# Designing a nanobody against the response regulator ComE

The target is ComE, the response regulator of the competence regulon, from Streptococcus sp. DD10.

Target sequence: MDICILENSSFHSNCLEVSLKKIIDKHQLNNIQIQKYTNSKEILMNIEHHKYHHIYFLDIEMNATDANLIELNHFIRKSVPLAVIVIISHHTDYMPLFFEHLLASNHYIEKDCDQSQFDRRIEKILLNCL

Starting nanobody, the first template: QVQLVESGGGSAQPGGSLRLSCAVSGSISNNYDLGWFRQAPGKQRELVARIRSSNGEINYADSVKGRFTISRDNGWNTVYLQSNSLKPEDSAVYYCNVVEIEGGGKYADFYWGQGTQVTVSS

A model of the two together, with the target as the first chain:
């Protein structure tokens, strides 16, 4: 299983990776690779070279800094029909943007100060993909 | 786990009608939207009609207003799309959709059916 993280904040990217690794260790999952990216074009290039991921965690704020998130969302769905696409927000009130423009996704998660609730949502998503 | 199964697609003549059905099964929270989307070849998936569970609000795409009607049974186990006055531009794969909203608006999960083809001949 290959996991993609698209996030330009190294803090948020590392936090998500730590959460994933804890869940992987807790459930003794094997053959799971995590790839981290800060630019949507890297993901597009990988898909063009037939390098696909099973799960894509996309930071919704990349749309403000990397104007291609909406296009990437649709391109992933078209190119990897069975991919699980998870939109993560680190701020409140992004649900309207998700609902308006990111409908090719499977999940939306607003991360707040409650790390354990966030981890439980990520755990549910990851286990459903096995 | 929500499961969606569409039926009722097929071929129609211009001006004709089709009734699409979506059987909804599994556990659903008390805050969700039910809807129909469609996707023609080479185009993005677009909203056709939706019902909000919380207040019964119904929304239609401008392209289908007055021609299509979304409805549901009393138990919310089946969602229907009555598609009247069909046009060739209505040809698409139609998808049933449930959006489940939890955590006071912090979390959303999208569920999609496999789709049913609607073809309106010229």

Every structure and every outcome below was computed, and no binding was measured. Numbering is sequential along each chain.

## Design 1: valine 99 to proline and glycine 105 to aspartate

With valine 99 to proline and glycine 105 to aspartate, both in the CDR3 loop, the binder may well bind the target less avidly, a plain predicted loss. The starting design remained the template. There, binder Val99 packed against target Phe99, while binder Gly105 lay lightly against target Met95, Tyr108 and Glu110. The modelling could not place the variant reliably, so its new contacts are unknown. Aspartate may have brought unwelcome negative charge near target Glu110, but the pair was not separated.

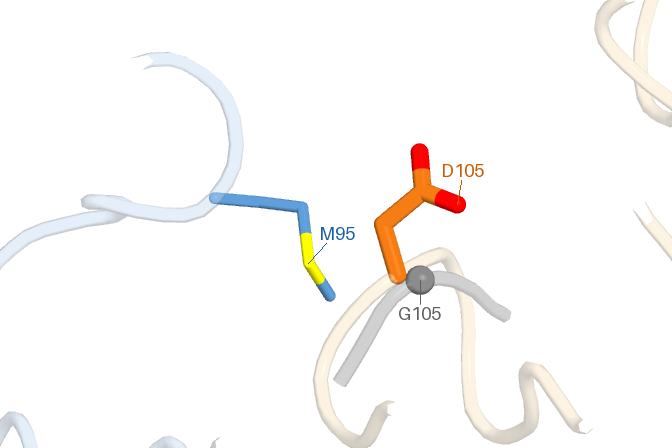
Glycine 105 to aspartate on the binder, with the old side chain in gray, the new one in orange and target Met95 in blue. These views use one predicted model apiece and draw its polar contacts as dashes; the discussion ignores those that don't recur across predictions.

## Design 2: aspartate 109 to glycine and phenylalanine 110 to threonine

As a result of aspartate 109 to glycine and phenylalanine 110 to threonine, predicted affinity decreased by a large margin, and the template stood. In the template, binder Asp109 hydrogen-bonded to target His107 and formed a salt bridge with target Arg121. Its neighbor Phe110 packed on target Phe98, Phe99 and Leu103, and its backbone paired with that of target Asn106. The variant had no dependable pose. Glycine has no charge to offer Arg121, which probably contributed, though threonine's smaller side chain may have cost something too.

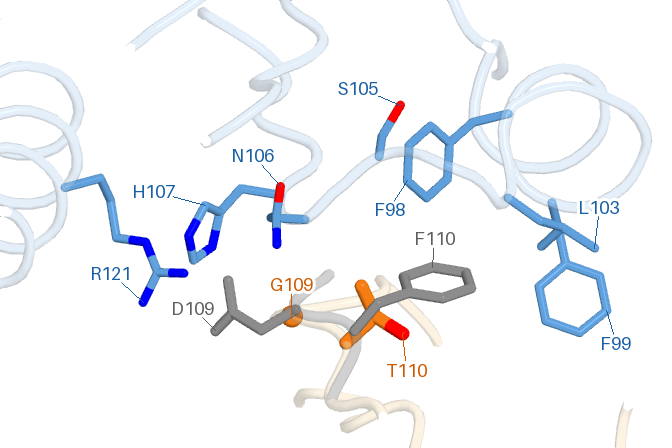
Phenylalanine 110 to threonine and aspartate 109 to glycine, laid onto the earlier design's pose, near target Phe98, Phe99, Leu103, His107 and Arg121.

## Design 3: glycine 105 to isoleucine and alanine 108 to glycine

Glycine 105 to isoleucine and alanine 108 to glycine on the binder: predicted binding was far down against the running best, which was kept. Binder Gly105 had made only light contact. Binder Ala108 had packed its small side chain on target Met95, and its backbone had hydrogen-bonded to that of target Tyr108. With no trustworthy pose for the variant, the fate of these contacts is unclear. Isoleucine's bulk may have been hard to fit where glycine had been, but the loss of alanine's methyl group could also have mattered.

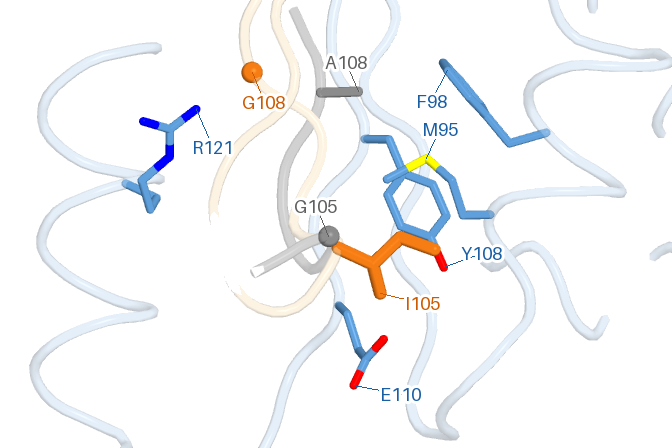
Alanine 108 to glycine and glycine 105 to isoleucine, laid onto the earlier design's pose, near target Met95, Phe98, Tyr108, Glu110 and Arg121.

## Design 4: tyrosine 107 to phenylalanine and aspartate 109 to proline

The tyrosine 107 to phenylalanine and aspartate 109 to proline mutations severely compromised predicted affinity for the target, so neither was carried forward. Binder Tyr107, in CDR3, had packed on target Ile109, Gln117 and Arg121 and hydrogen-bonded to Gln117. Phenylalanine keeps the ring but lacks the hydroxyl. Proline, for its part, cannot supply the charge that Asp109 had offered target Arg121, a likely contributor to the loss. The variant's pose was too uncertain to show more.

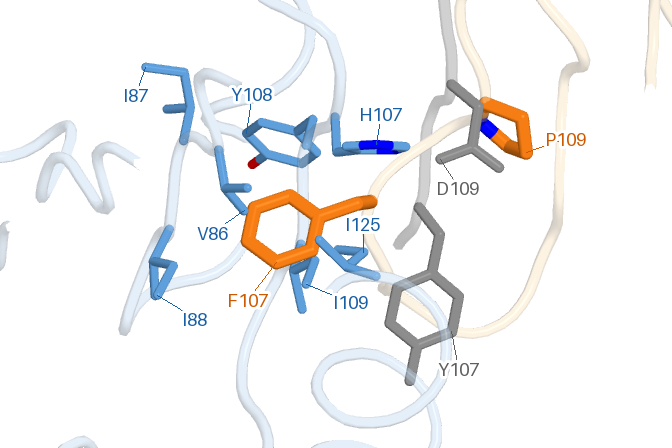
Tyrosine 107 to phenylalanine and aspartate 109 to proline, laid onto the earlier design's pose, near target His107, Tyr108 and Ile109.

## Design 5: lysine 106 to threonine and phenylalanine 110 to histidine

With lysine 106 to threonine and phenylalanine 110 to histidine, the binder may well bind the target far less avidly, according to the prediction. The template was again retained. Binder Lys106 had packed on target Glu110 and paired with it backbone to backbone; binder Phe110 had covered target Phe98, Phe99 and Leu103. Histidine is more polar than phenylalanine and may have suited that greasy patch poorly. No reliable pose emerged, and the threonine mutation could share the blame.

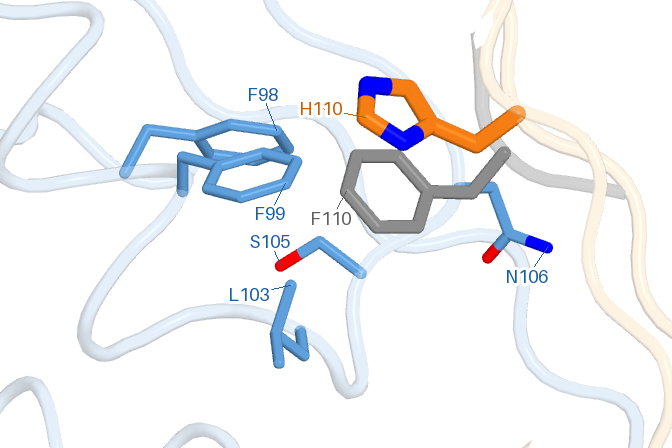
Phenylalanine 110 to histidine, laid onto the earlier design's pose, near target Phe98, Phe99, Leu103, Ser105 and Asn106.

## Design 6: glycine 105 to aspartate and lysine 106 to arginine

As a result of glycine 105 to aspartate and lysine 106 to arginine, predicted affinity held at about the same level. Without a gain, the template did not change. Binder Asp105 still made only light contact, now with target Met95 and Tyr108. Binder Arg106 kept the backbone hydrogen bond and packing at target Glu110 and added a salt bridge with target Asp112. That new charge pairing may have offset a cost from the added aspartate, but the pair alone cannot prove it.

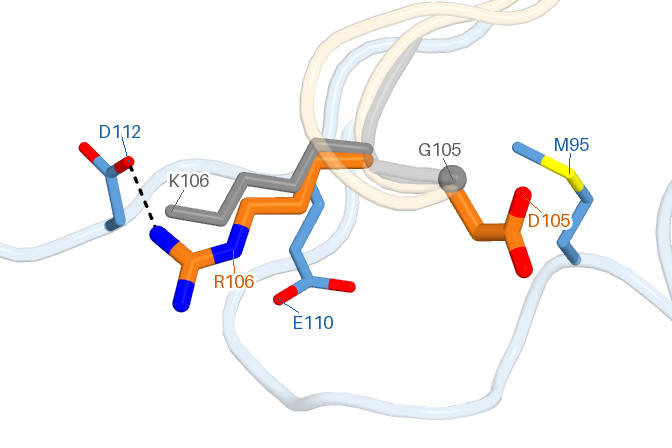
Lysine 106 to arginine and glycine 105 to aspartate, near target Met95, Glu110 and Asp112.

## Design 7: glycine 105 to tyrosine and lysine 106 to histidine

Glycine 105 to tyrosine and lysine 106 to histidine on the binder: predicted binding was plainly down against the running best, and the template was left as it was. Tyrosine placed a large ring where glycine had only grazed the target. Histidine replaced a lysine that had packed on target Glu110. The variant could not be positioned with confidence. Histidine usually carries less positive charge than lysine, a possible drawback beside acidic Glu110, though tyrosine's size is an equally open suspect.

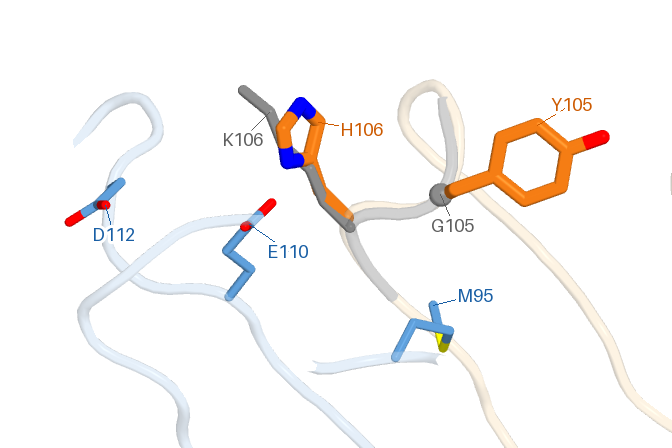
Lysine 106 to histidine and glycine 105 to tyrosine, near target Met95, Glu110 and Asp112.

## Design 8: valine 99 to tyrosine and phenylalanine 110 to glutamine

The valine 99 to tyrosine and phenylalanine 110 to glutamine mutations spared predicted affinity for the target, leaving it about level with the template, which was not replaced. Binder Tyr99 packed on both target Phe98 and Phe99, whereas Val99 had reached only Phe99. Binder Gln110 kept Phe98 and the backbone hydrogen bond to Asn106 but lost its packing on Phe99 and Leu103. Tyrosine's added aromatic surface may have made up for glutamine's lost packing.

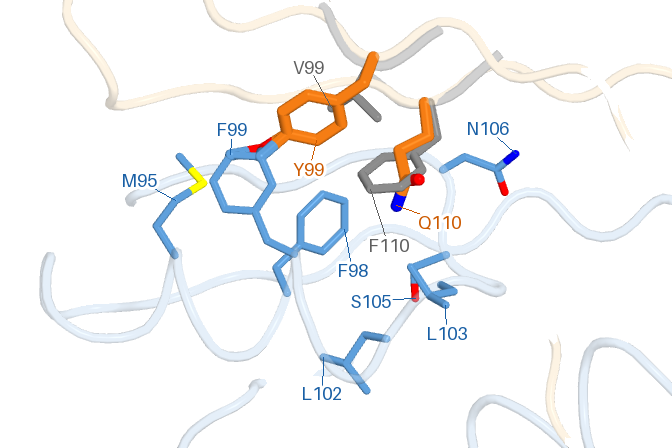
Phenylalanine 110 to glutamine and valine 99 to tyrosine, near target Phe98, Phe99, Leu103 and Asn106.

## Design 9: alanine 108 to threonine and aspartate 109 to valine

With alanine 108 to threonine and aspartate 109 to valine, the binder may well bind the target far less avidly, by prediction, and the template carried on. Binder Ala108 had sat against target Met95, and binder Asp109 had engaged target His107 and Arg121. No credible pose was found for the variant. Valine is uncharged and cannot form a salt bridge with Arg121, a probable part of the loss. Threonine's extra bulk beside Met95 remains a second possibility.

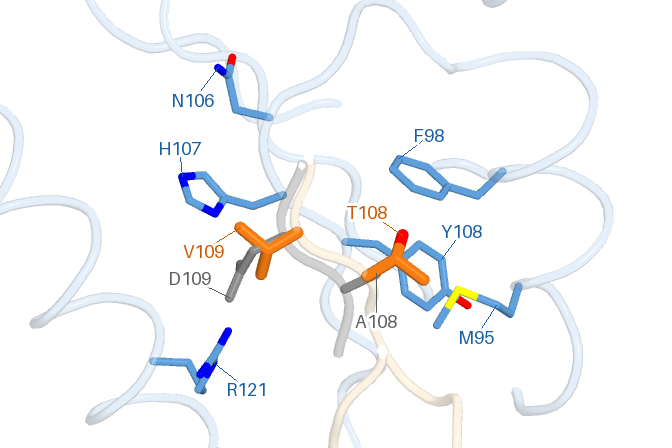
Alanine 108 to threonine and aspartate 109 to valine, laid onto the earlier design's pose, near target Met95, Phe98, His107, Tyr108 and Arg121.

## Design 10: aspartate 33 to phenylalanine and glutamate 100 to aspartate

As a result of aspartate 33 to phenylalanine and glutamate 100 to aspartate, predicted affinity increased plainly, and this design became the new template. Binder residue 33, in CDR1, had been an aspartate lightly touching target Phe99; the phenylalanine showed no steady contact. Binder residue 100, in CDR3, had none before or after. The contacts therefore do not explain the gain. Removing a charged side chain near greasy Phe99 may have helped, but the two mutations were never separated.

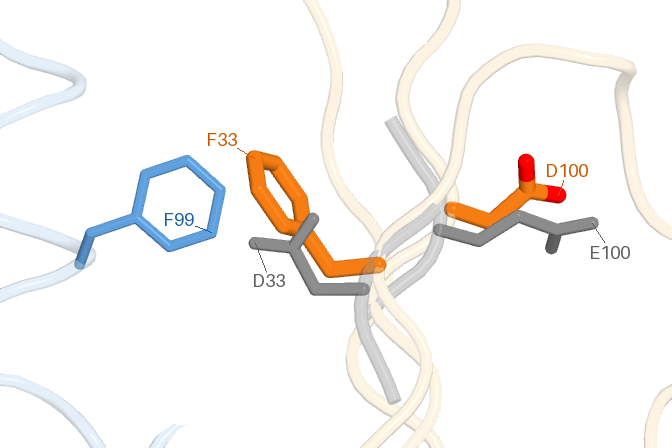
Aspartate 33 to phenylalanine and glutamate 100 to aspartate on the binder, near target Phe99.

## Design 11: tyrosine 107 to isoleucine and phenylalanine 110 to tyrosine

Tyrosine 107 to isoleucine and phenylalanine 110 to tyrosine on the binder: predicted binding was far down against the running best, so the template from Design 10 stayed. Its Tyr107 packed on target Ile109 and Arg121, and its Phe110 on target Phe98, Phe99, Leu103 and Asn106. The variant's pose was unreliable. Isoleucine gave up the aromatic ring at 107, which may have mattered, while the hydroxyl added at 110 could also have been unwelcome.

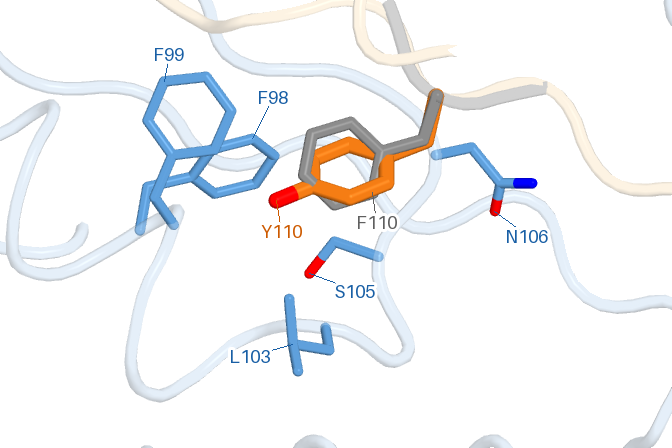
Phenylalanine 110 to tyrosine, laid onto the earlier design's pose, near target Phe98, Phe99, Leu103, Ser105 and Asn106.

## Design 12: lysine 106 to arginine and tyrosine 107 to phenylalanine

The lysine 106 to arginine and tyrosine 107 to phenylalanine mutations spared predicted affinity for the target; the result was about even, and the template was kept. Binder Arg106 retained its backbone hydrogen bond to target Glu110, but the salt bridge that Lys106 had made with target Asp112 was absent. Binder Phe107 packed on target Ile109, Cys113, Gln117 and Arg121. Keeping the aromatic ring may have been enough at position 107, with the hydroxyl dispensable.

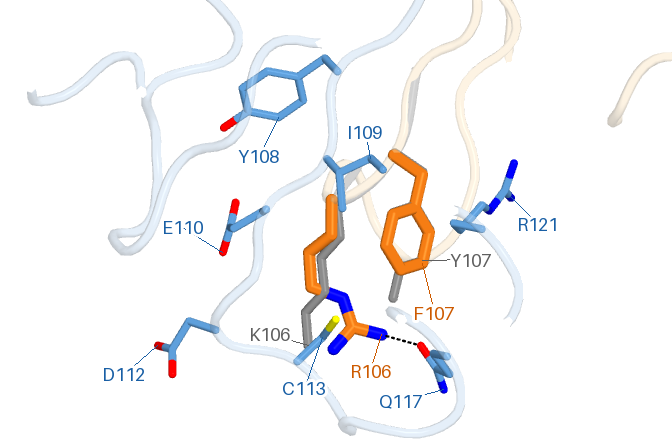
Tyrosine 107 to phenylalanine and lysine 106 to arginine, near target Ile109, Glu110, Asp112, Cys113, Gln117 and Arg121.

## Design 13: arginine 50 to lysine and phenylalanine 110 to arginine

With arginine 50 to lysine and phenylalanine 110 to arginine, the binder may well bind the target far more avidly, the prediction suggested, and both mutations entered the template. In CDR2, binder Arg50 had only brushed target Phe99; Lys50 packed on it and formed a salt bridge with target Glu100. Binder Arg110 kept the packing of Phe110, and its side chain added hydrogen bonds to the backbone of target Phe98, Phe99 and Ser105. These new polar contacts plausibly contributed, but the shares of the two mutations are unknown.

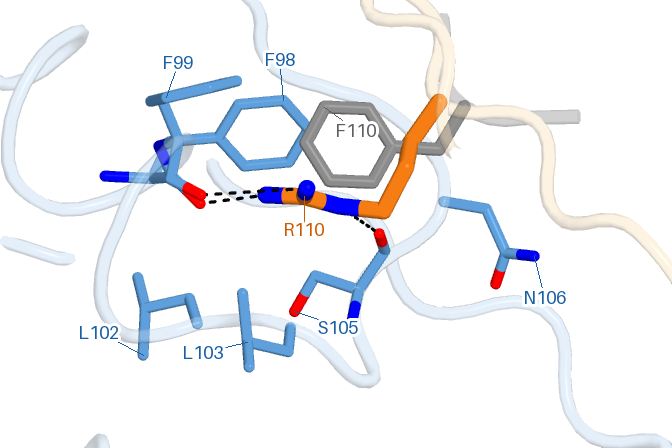
Phenylalanine 110 to arginine, near target Phe98, Phe99, Leu102, Leu103, Ser105 and Asn106.

## Design 14: glycine 105 to aspartate and tyrosine 107 to leucine

As a result of glycine 105 to aspartate and tyrosine 107 to leucine, predicted affinity decreased by a large margin, and the template held its place. Binder Leu107 still packed on target Ile109, Gln117 and Arg121, so contacts at that position do not account for the drop. Elsewhere, binder Lys50 lost its packing on target Phe99, and Arg110 lost one hydrogen bond, to the Phe99 backbone. The missing aromatic ring may have played a part, though Asp105 came with it.

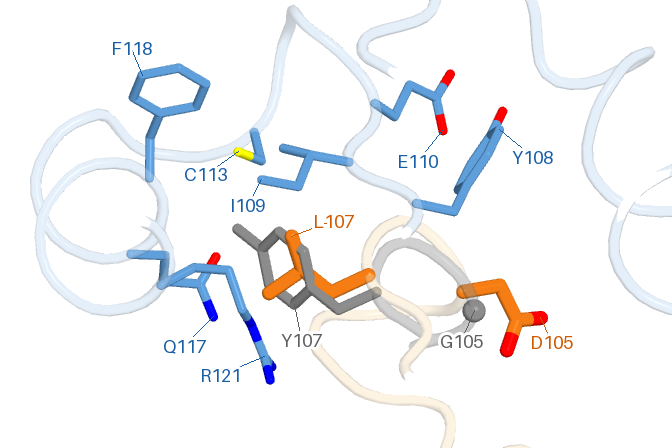
Tyrosine 107 to leucine and glycine 105 to aspartate, near target Tyr108, Ile109, Glu110, Gln117 and Arg121.

## Design 15: lysine 50 to methionine and valine 99 to serine

Lysine 50 to methionine and valine 99 to serine on the binder: predicted binding was far down against the running best, and neither mutation was adopted. Binder Lys50 had paired with target Glu100 and packed on target Phe99; binder Val99 had packed on Phe98 and Phe99. No firm pose was available for the variant. Methionine cannot replace lysine's positive charge, a likely cost, while small, polar serine offers less greasy surface. Their effects cannot be told apart.

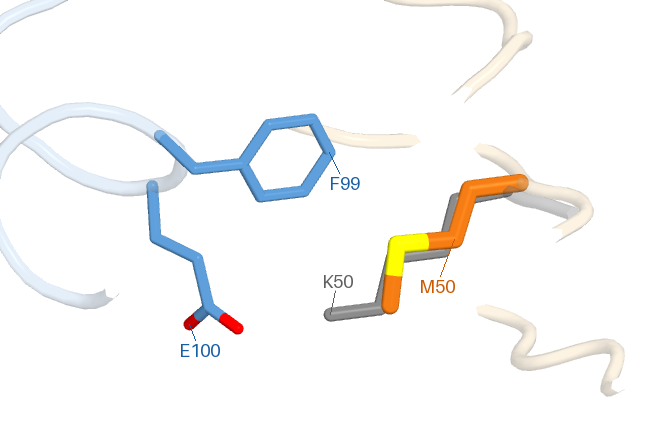
Lysine 50 to methionine, laid onto the earlier design's pose, near target Phe99 and Glu100.

## Design 16: glutamate 102 to aspartate and arginine 110 to histidine

The glutamate 102 to aspartate and arginine 110 to histidine mutations strongly compromised predicted affinity for the target, and the template went forward untouched. Binder Asp102, in CDR3, preserved Glu102's salt bridge with target Arg121. Binder His110 kept a side-chain hydrogen bond to the Phe98 backbone but lost those to Phe99 and Ser105, and the Lys50 salt bridge with target Glu100 also vanished. Histidine's smaller reach is a plausible reason, although the aspartate cannot be cleared.

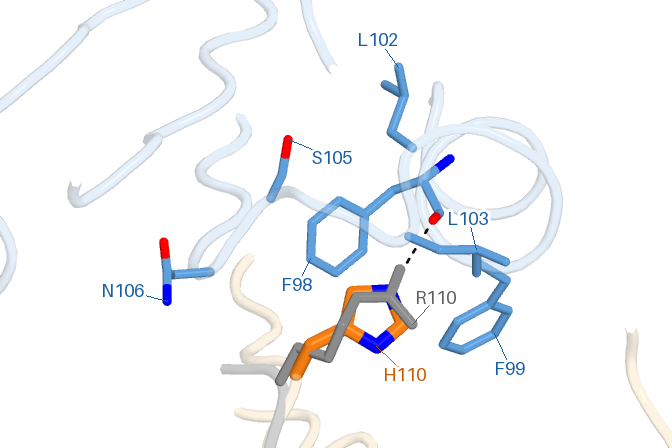
Arginine 110 to histidine, near target Phe98, Phe99, Leu102, Leu103, Ser105 and Asn106.

## Design 17: phenylalanine 33 to leucine and lysine 106 to arginine

With phenylalanine 33 to leucine and lysine 106 to arginine, the binder may well bind the target more avidly, a plain predicted gain, and the design replaced the template. Binder Leu33 packed on target Phe99, as Phe33 had. Binder Arg106 kept the backbone hydrogen bond to target Glu110, the packing on Glu110 and Asp112, and the salt bridge with Asp112. With the listed contacts unchanged at both positions, they do not explain the improvement.

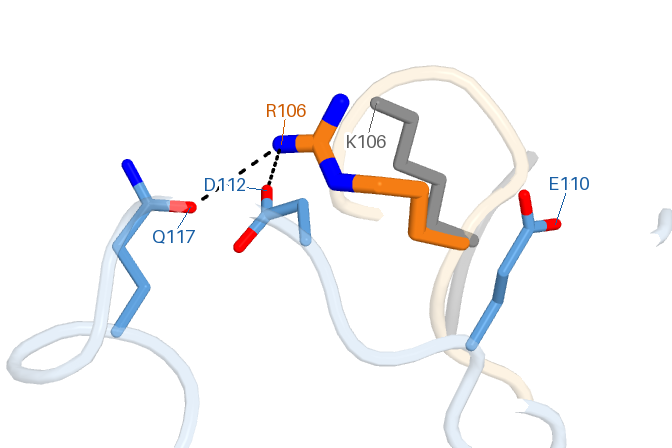
Lysine 106 to arginine, near target Glu110, Asp112 and Gln117.

## The best design

Design 17 was the best overall, with predicted binding far stronger than the starting design's. It carries Leu33, Lys50, Asp100, Arg106 and Arg110.

Final nanobody sequence: QVQLVESGGGSAQPGGSLRLSCAVSGSISNNYLLGWFRQAPGKQRELVAKIRSSNGEINYADSVKGRFTISRDNGWNTVYLQSNSLKPEDSAVYYCNVVDIEGGGRYADRYWGQGTQVTVSS

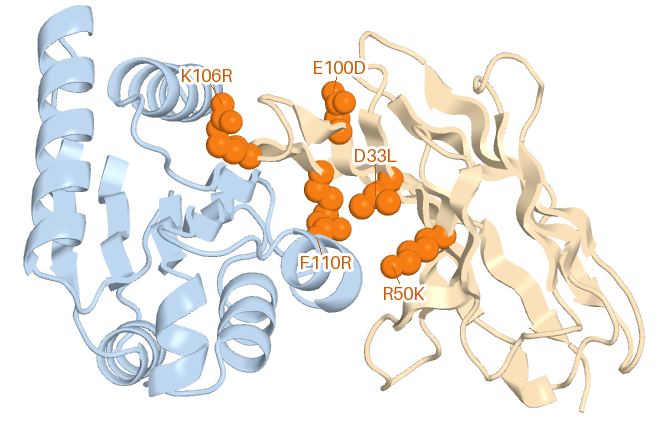
The whole final complex, with the target in pale blue, the binder in pale orange and the side chains that differ from the start as orange spheres.

## What this target wants from a binder

The predictions favor a CDR3 that joins greasy packing to well-placed charge. Around target Phe98, Phe99 and Leu103, they favor arginine at binder position 110, where it can pack and also hydrogen-bond to the target's backbone. Glutamine was tolerated there beside Tyr99; threonine, histidine and tyrosine appeared only in losing pairs. At 99, valine or tyrosine looks suitable, while proline and serine are doubtful. At 33, a greasy side chain seems preferable to aspartate, with leucine in the best design.

Charge should match the target's own. Aspartate at 109 faces target Arg121, and every pair that removed it lost heavily. Glutamate at 102 meets the same arginine; aspartate kept that contact, but in a losing pair. Lysine at 50 suits target Glu100, and lysine or arginine at 106 suits the acidic Glu110 and Asp112.

An aromatic residue is the safer choice at 107: phenylalanine was tolerated in one pair, while isoleucine and leucine appeared only in large losses. Glycine at 105 and alanine at 108 are best left alone, since no change at either brought a predicted gain. Most mutations were tested in pairs, so these remain preferences to test singly, not settled rules.